# Recognition of a YfiR family protein by a helical minibinder

The target was a YfiR family protein from Thalassotalea, possibly a single domain of it. Its site combined several helices, a short strand and neighbouring loops, and faced a two-helix binder of 79 residues.

Target sequence: MANVKNSDKIKAAFLMHFTGYTTWPGNKLNEVNICLLGDVSFDNFLKSMIKAKPQNRTGQQLNLFYLEKAEDIDTCQVAFVGNAHVEHVVKYRQAKQLPVLLVGGGTGFIERGGMISFFQEEQRIRFKICPEKLAQANIKMSAELLRLAVIYHAHHNEEVAP

Starting binder: MEEEEEEEEEEERKERLAKEISSLHQMAMKNLDRWDKELAERGGDASEEEREELEKQAASWMDDIFEKLFRLAAELAEQ

Backbone model:
Amino acid sequence: MANVKNSDKIKAAFLMHFTGYTTWPGNKLNEVNICLLGDVSFDNFLKSMIKAKPQNRTGQQLNLFYLEKAEDIDTCQVAFVGNAHVEHVVKYRQAKQLPVLLVGGGTGFIERGGMISFFQEEQRIRFKICPEKLAQANIKMSAELLRLAVIYHAHHNEEVAP
Amino acid sequence: MEEEEEEEEEEERKERLAKEISSLHQMAMKNLDRWDKELAERGGDASEEEREELEKQAASWMDDIFEKLFRLAAELAEQ
Repeated sequence: MANVKNSDKIKAAFLMHFTGYTTWPGNKLNEVNICLLGDVSFDNFLKSMIKAKPQNRTGQQLNLFYLEKAEDIDTCQVAFVGNAHVEHVVKYRQAKQLPVLLVGGGTGFIERGGMISFFQEEQRIRFKICPEKLAQANIKMSAELLRLAVIYHAHHNEEVAP
Repeated sequence: MEEEEEEEEEEERKERLAKEISSLHQMAMKNLDRWDKELAERGGDASEEEREELEKQAASWMDDIFEKLFRLAAELAEQ
């Protein structure tokens, strides 16, 4: 029996709530597709949270999809990306310029091209947000969400002077 | 001078919010622990439907906690 740590269930709650504080480009969506790619320990709990409250704070319907490959993210608004899939997803998203919020929890996730990375600090789950990567995807986040985050600035491009 | 005071006030708000995040995180963990104990007490007699209903209750409590978290974040930003 696979045991899901309660701290990992906290990630499910954050992921679900991110949808209500995020704006994707274009007309307001009636539905938000949350996609899981790879081994995601909290997937059953996230499914239960969506069943218990299928609309987020802005009235959007939440859908949960289990993906088999990186190329399946075309229809996603949020993709939680398992460690083994990060490079493929990042490359595919960039090539297609998809407005997909990439979330993960592995070491170096943002440096590898992710947008929001969960991490644990002194027994709590926190998250980092990279504003530059969000802007590149035309994704906007509310002040409430940004205030809860640790803001992470990507240094690679900024350190290379023309 | 005013720029330095605004930065100090923003750092204080971030610190208070971080403390509140820690408190809500502990509450979430306690609720999940209580959930696990309740399921264990029913373990051998619990049907799949009973386990699903208890899990939905735990999920609902978690959603309520997080709604409070984001509402608090909005309130602190207005100060």

No binder here was made or assayed; all structures and binding effects were predictions. Each step altered the parent, the best design up to that point.

## The helical face around target His17

The first step changed leucine 17 to tyrosine, leucine 32 to phenylalanine and aspartate 63 to tyrosine. Set against the parent, the variant was a much weaker predicted binder. Binder Tyr63 traded a salt bridge with target Lys53 for broader packing, Phe32 kept the leucine's partners, and Tyr17 reached target Arg147. These contacts did not explain the loss.

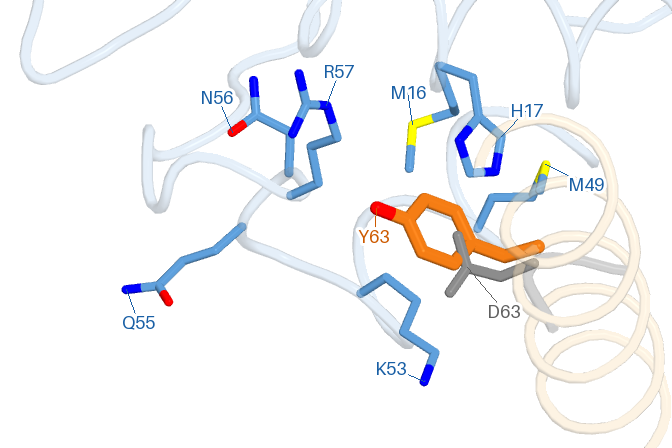
Aspartate 63 to tyrosine near target Met16, His17, Met49 and Lys53, with the old side chain gray, the new orange and target residues blue. The close-ups each come from a single predicted structure, whose polar contacts are dashed; only those that persist from model to model count as bonds in the text.

Alanine 18 to isoleucine, aspartate 33 to histidine and phenylalanine 70 to methionine made a far poorer predicted binder, with no reliable placement. Binder Phe70 had lain against target His17, Tyr21, Leu145 and Leu148, and a flexible methionine may have filled that largely hydrophobic patch less well.

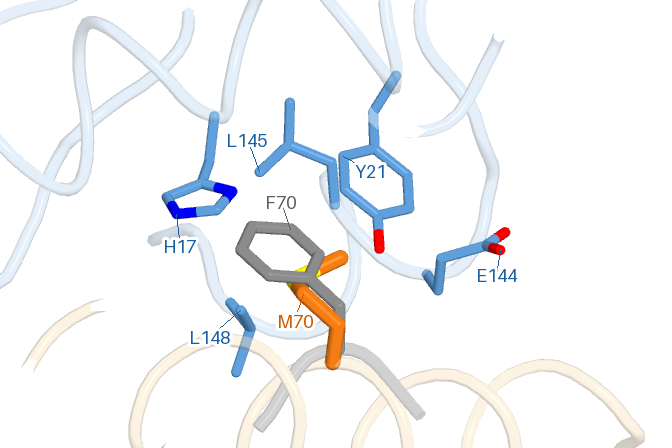
Phenylalanine 70 to methionine near target His17, Tyr21, Leu145 and Leu148.

Alanine 28 to valine, aspartate 36 to glutamate and glutamate 55 to histidine looked like a large setback in predicted binding. Binder Glu55 had hydrogen-bonded to target Ser48, while the other two positions only grazed the target. Without a dependable pose, the cause remained open.

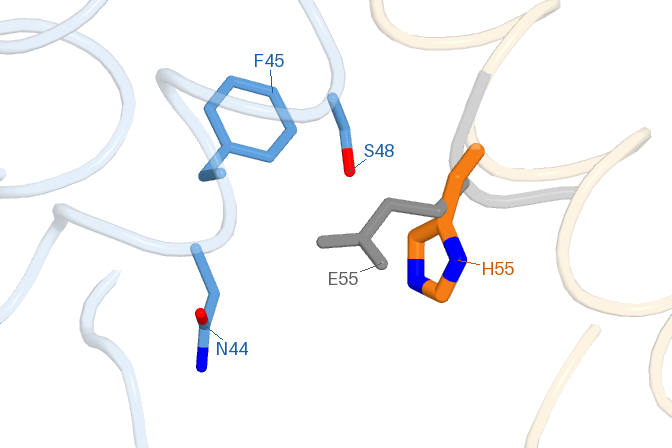
Glutamate 55 to histidine near target Phe45 and Ser48.

Methionine 29 to glutamate, lysine 56 to leucine and aspartate 63 to tyrosine gave a predicted affinity gain, and this variant became the parent. Binder Glu29 hydrogen-bonded to target Asn6. Leu56 settled against target Ser48 and Lys51, where lysine would have brought like charges together. Tyr63 again spread across target Met16, His17, Met49 and Lys53, whose salt bridge passed from binder Glu67 to Asp64. The credit could not be divided.

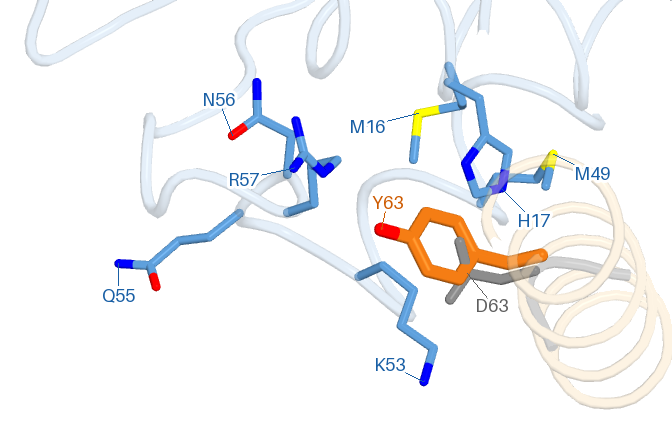
Aspartate 63 to tyrosine near target Met16, His17, Met49 and Lys53.

## The surroundings of target Leu148 and Lys51

With leucine 17 to glutamate and alanine 77 to threonine, modelled engagement waned. Both binder positions had rested on target Arg147, and Leu17 also on Leu148. Glu17 formed no lasting contact despite its complementary charge, and Thr77 only brushed the surface, suggesting that nonpolar packing mattered here.

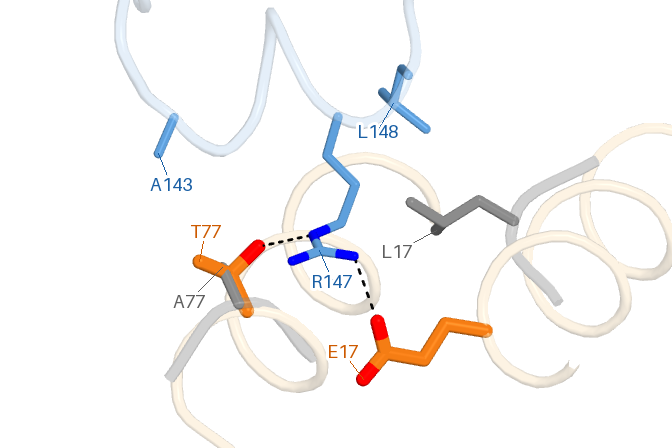
Alanine 77 to threonine and leucine 17 to glutamate near target Arg147 and Leu148.

The variant with leucine 56 to asparagine and alanine 74 to isoleucine was a much weaker predicted binder, lacking a credible pose. The shorter, polar Asn56 may have forfeited packing on target Ser48 and Lys51, or Ile74 may have crowded target Glu144.

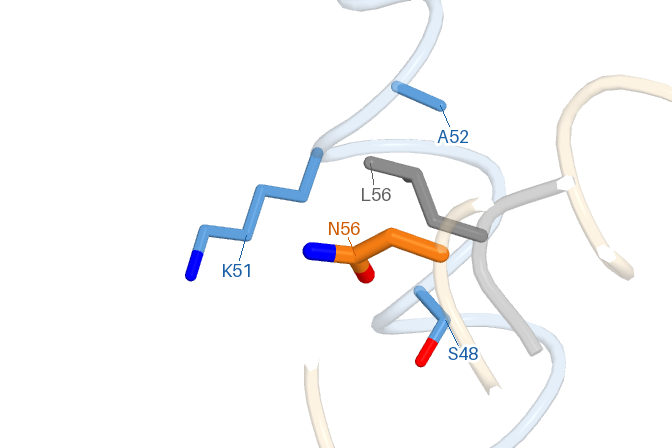
Leucine 56 to asparagine near target Ser48 and Lys51.

Alanine 58 to serine, aspartate 64 to glutamate and phenylalanine 70 to isoleucine made a far poorer predicted binder. Binder Ile70 kept target His17 and Tyr21 but lost Phe14, Leu145 and Leu148, apparently too short to span the patch. Glu64 also gave up the salt bridge to target Lys53.

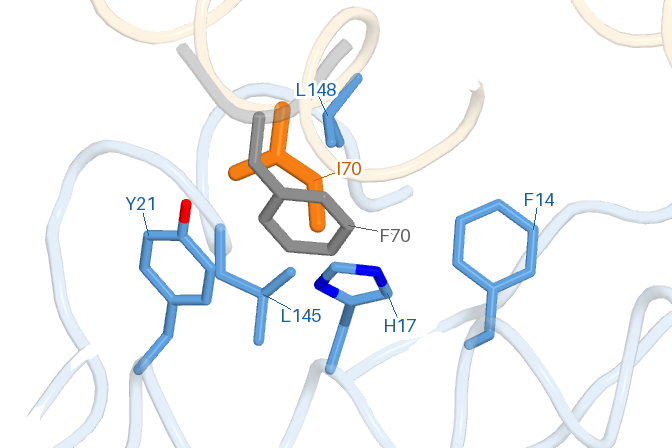
Phenylalanine 70 to isoleucine near target Phe14, His17, Tyr21, Leu145 and Leu148.

## The target strand and the helix bearing Lys9

Leucine 32 to phenylalanine with tryptophan 35 to tyrosine looked like an improvement in predicted binding, and both were carried forward. Binder Phe32 added target Phe45 to its partners Asn6 and Lys9, a plausible aromatic pairing. Position 35 stayed off the interface. Farther along the helix, binder Ala18, Ile21 and Ser22 engaged target Arg124, suggesting a subtle reseating.

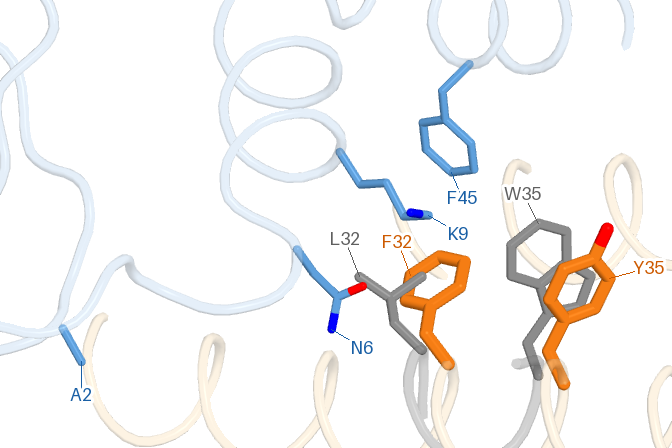
Leucine 32 to phenylalanine and tryptophan 35 to tyrosine, with target Asn6, Lys9 and Phe45.

Histidine 25 to leucine with alanine 73 to lysine brought a large predicted affinity loss. Binder His25 had lain against target Ile10, Arg124 and Ile125, hydrogen-bonding to the Ile125 backbone. Leucine cannot make that side-chain bond, and in a shifted pose it met target Met1 instead. Lys73 lost contact with target Glu144.

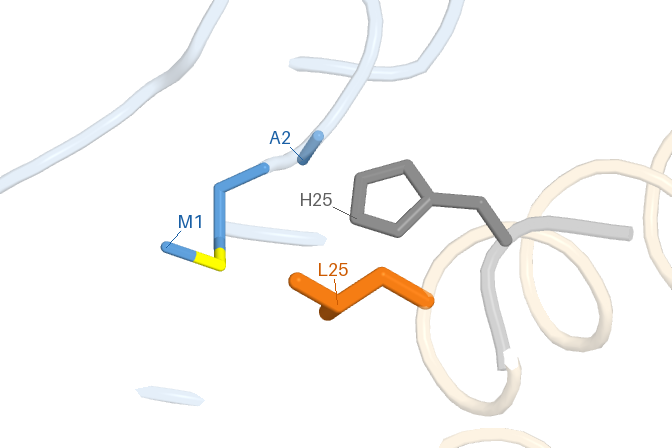
Histidine 25 to leucine near target Met1 and Ala2, with the old binder laid onto the new pose.

After alanine 58 to glutamine and methionine 62 to alanine, modelled engagement persisted essentially unchanged, and the parent was kept. Binder Ala62 retained target Phe45 but lost Lys9 and Ile10. Gln58 hydrogen-bonded to that lysine and binder Asp36 formed salt bridges with target Lys5 and Lys9, perhaps compensating.

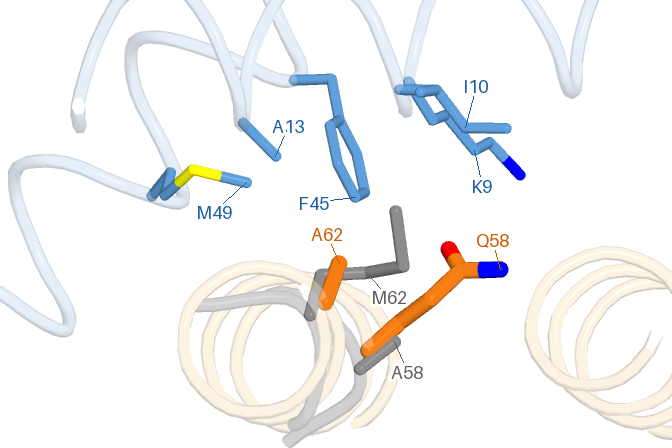
Methionine 62 to alanine and alanine 58 to glutamine near target Lys9, Ile10 and Phe45.

The variant with glutamate 41 to alanine, methionine 62 to alanine and alanine 74 to proline was a weaker predicted binder. Binder Ala62 lost the same packing, now without Gln58. Pro74 still touched target Glu144 but may have strained its own helix; position 41 lay outside the interface.

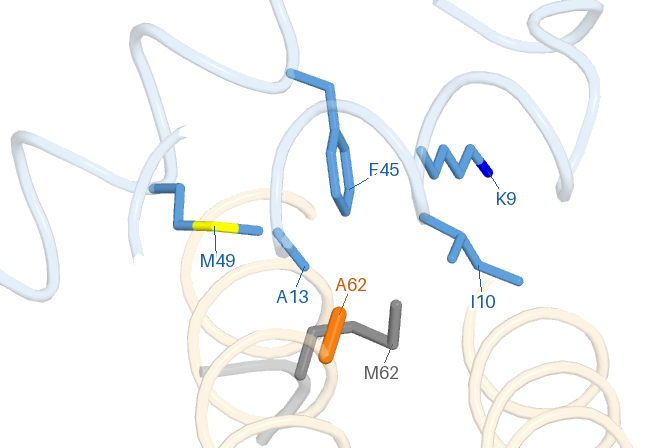
Methionine 62 to alanine near target Lys9, Ile10 and Phe45.

Isoleucine 21 to valine with alanine 73 to lysine made a far poorer predicted binder. The smaller Val21 left target Arg124 and Arg126, and binder His25 lost its hydrogen bond to the strand. Lys73 again missed target Glu144, suggesting that a close fit there outweighed charge pairing.

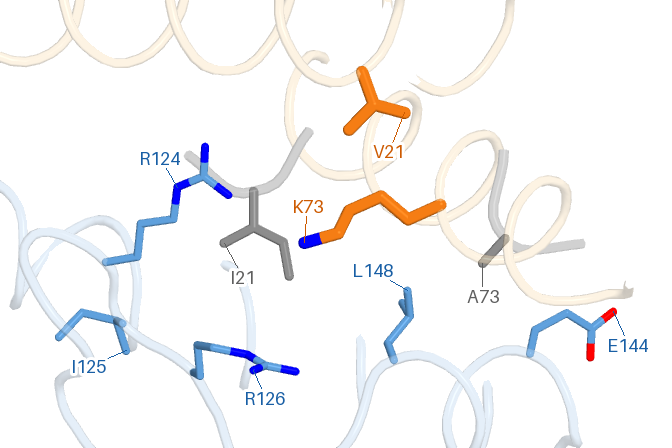
Alanine 73 to lysine and isoleucine 21 to valine near target Arg124, Arg126, Glu144 and Leu148.

## The flanks and hydrophobic centre

Leucine 17 to phenylalanine with leucine 56 to glutamine looked like a setback in predicted binding. Binder Phe17 preserved the leucine's partners, whereas Gln56 kept target Lys51 but lost Ser48. As with asparagine, a polar side chain seemed less suitable at 56.

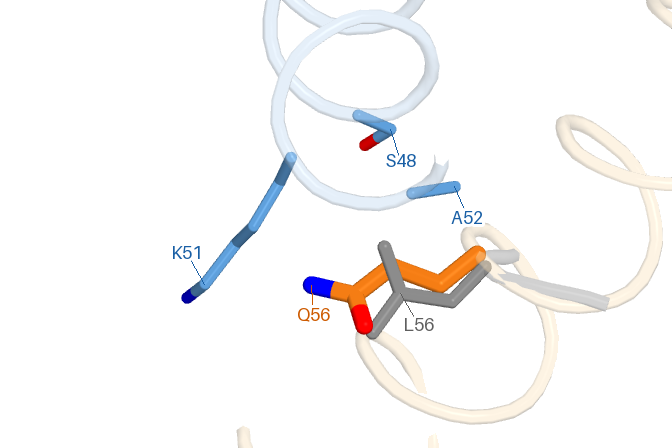
Leucine 56 to glutamine near target Ser48 and Lys51.

Leucine 17 to tyrosine, alanine 18 to glutamate and isoleucine 21 to valine produced a large predicted affinity loss. Binder Tyr17 hydrogen-bonded to the target Arg147 backbone but left Leu148, Glu18 formed a salt bridge with target Arg124, and Val21 made only glancing contact. New polar bonds apparently could not replace packing. Tyr17 also became the main suspect in the first step, whose other substitutions had since been adopted.

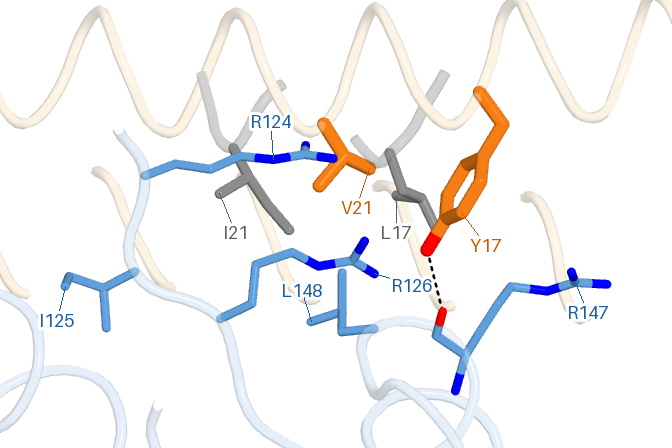
Isoleucine 21 to valine and leucine 17 to tyrosine near target Arg124, Arg126, Arg147 and Leu148.

With histidine 25 to leucine, alanine 59 to valine and alanine 74 to asparagine, modelled engagement waned sharply. Binder Val59 and Asn74 kept the alanines' partners. Leu25 lacked the bond to target Ile125, and binder Ala18 and Ile21 again left the strand, implicating His25 as an anchor.

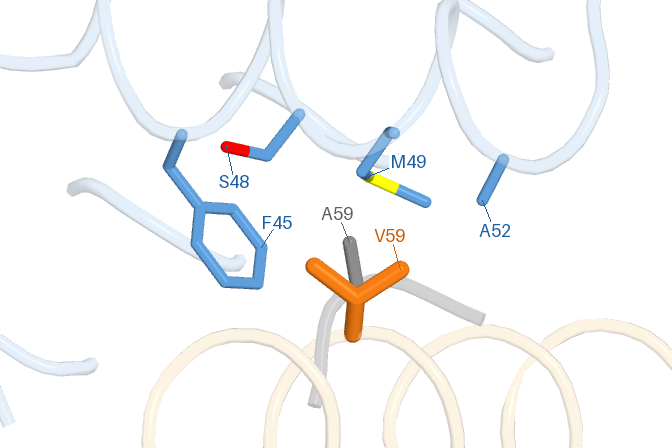
Alanine 59 to valine near target Phe45, Ser48 and Met49.

The variant with glutamate 29 to tyrosine, aspartate 33 to glutamate and phenylalanine 70 to tyrosine was a much weaker predicted binder. Binder Tyr29 gained contacts, including a hydrogen bond to the target Gln123 backbone, but Glu33 lost the salt bridge to target Lys5. Tyr70 lost target Phe14, its hydroxyl perhaps ill suited to the hydrophobic patch.

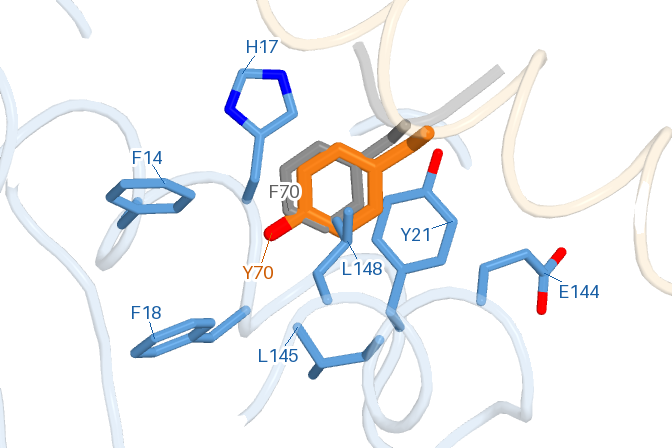
Phenylalanine 70 to tyrosine near target Phe14, His17, Tyr21, Leu145 and Leu148.

## What the site favored

The best design came from the eighth step. Carrying Glu29, Phe32, Tyr35, Leu56 and Tyr63, it had a confidently modelled interface and was predicted to bind far better than the start.

Final binder: MEEEEEEEEEEERKERLAKEISSLHQMAEKNFDRYDKELAERGGDASEEEREELELQAASWMYDIFEKLFRLAAELAEQ

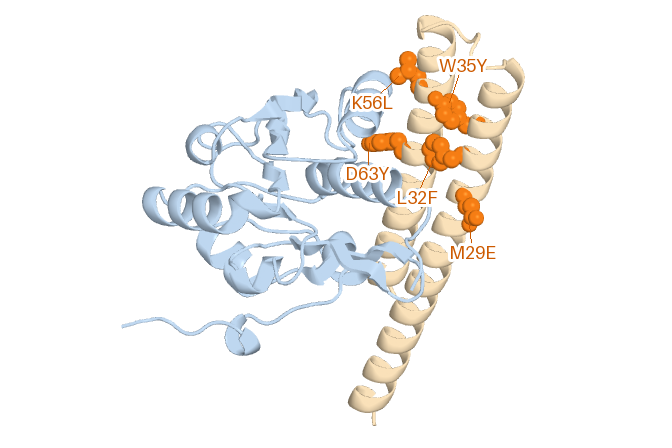
The final complex, target pale blue and binder pale orange, with side chains that differ from the start as orange spheres.

Since substitutions always came in groups, individual preferences remained inferences. The predictions favored aromatic binder residues: Phe70 and the untested Phe66 around target Phe14 and His17, Tyr63 across target Met16 and Met49, and Phe32 beside target Phe45. They favored His25 bonded to the target strand, and aliphatic Leu17, Ile21 and Leu56 against the stems of target arginines and lysine. Aspartates at binder positions 33 and 64 paired with target Lys5 and Lys53, while small alanines at 73 and 74 suited target Glu144.

The predictions argued against replacing binder His25 or Phe70, shortening Ile21, enlarging Ala73 or Ala74, and putting polar groups at 17 or 56, where close packing appeared to be worth more than a potential hydrogen bond.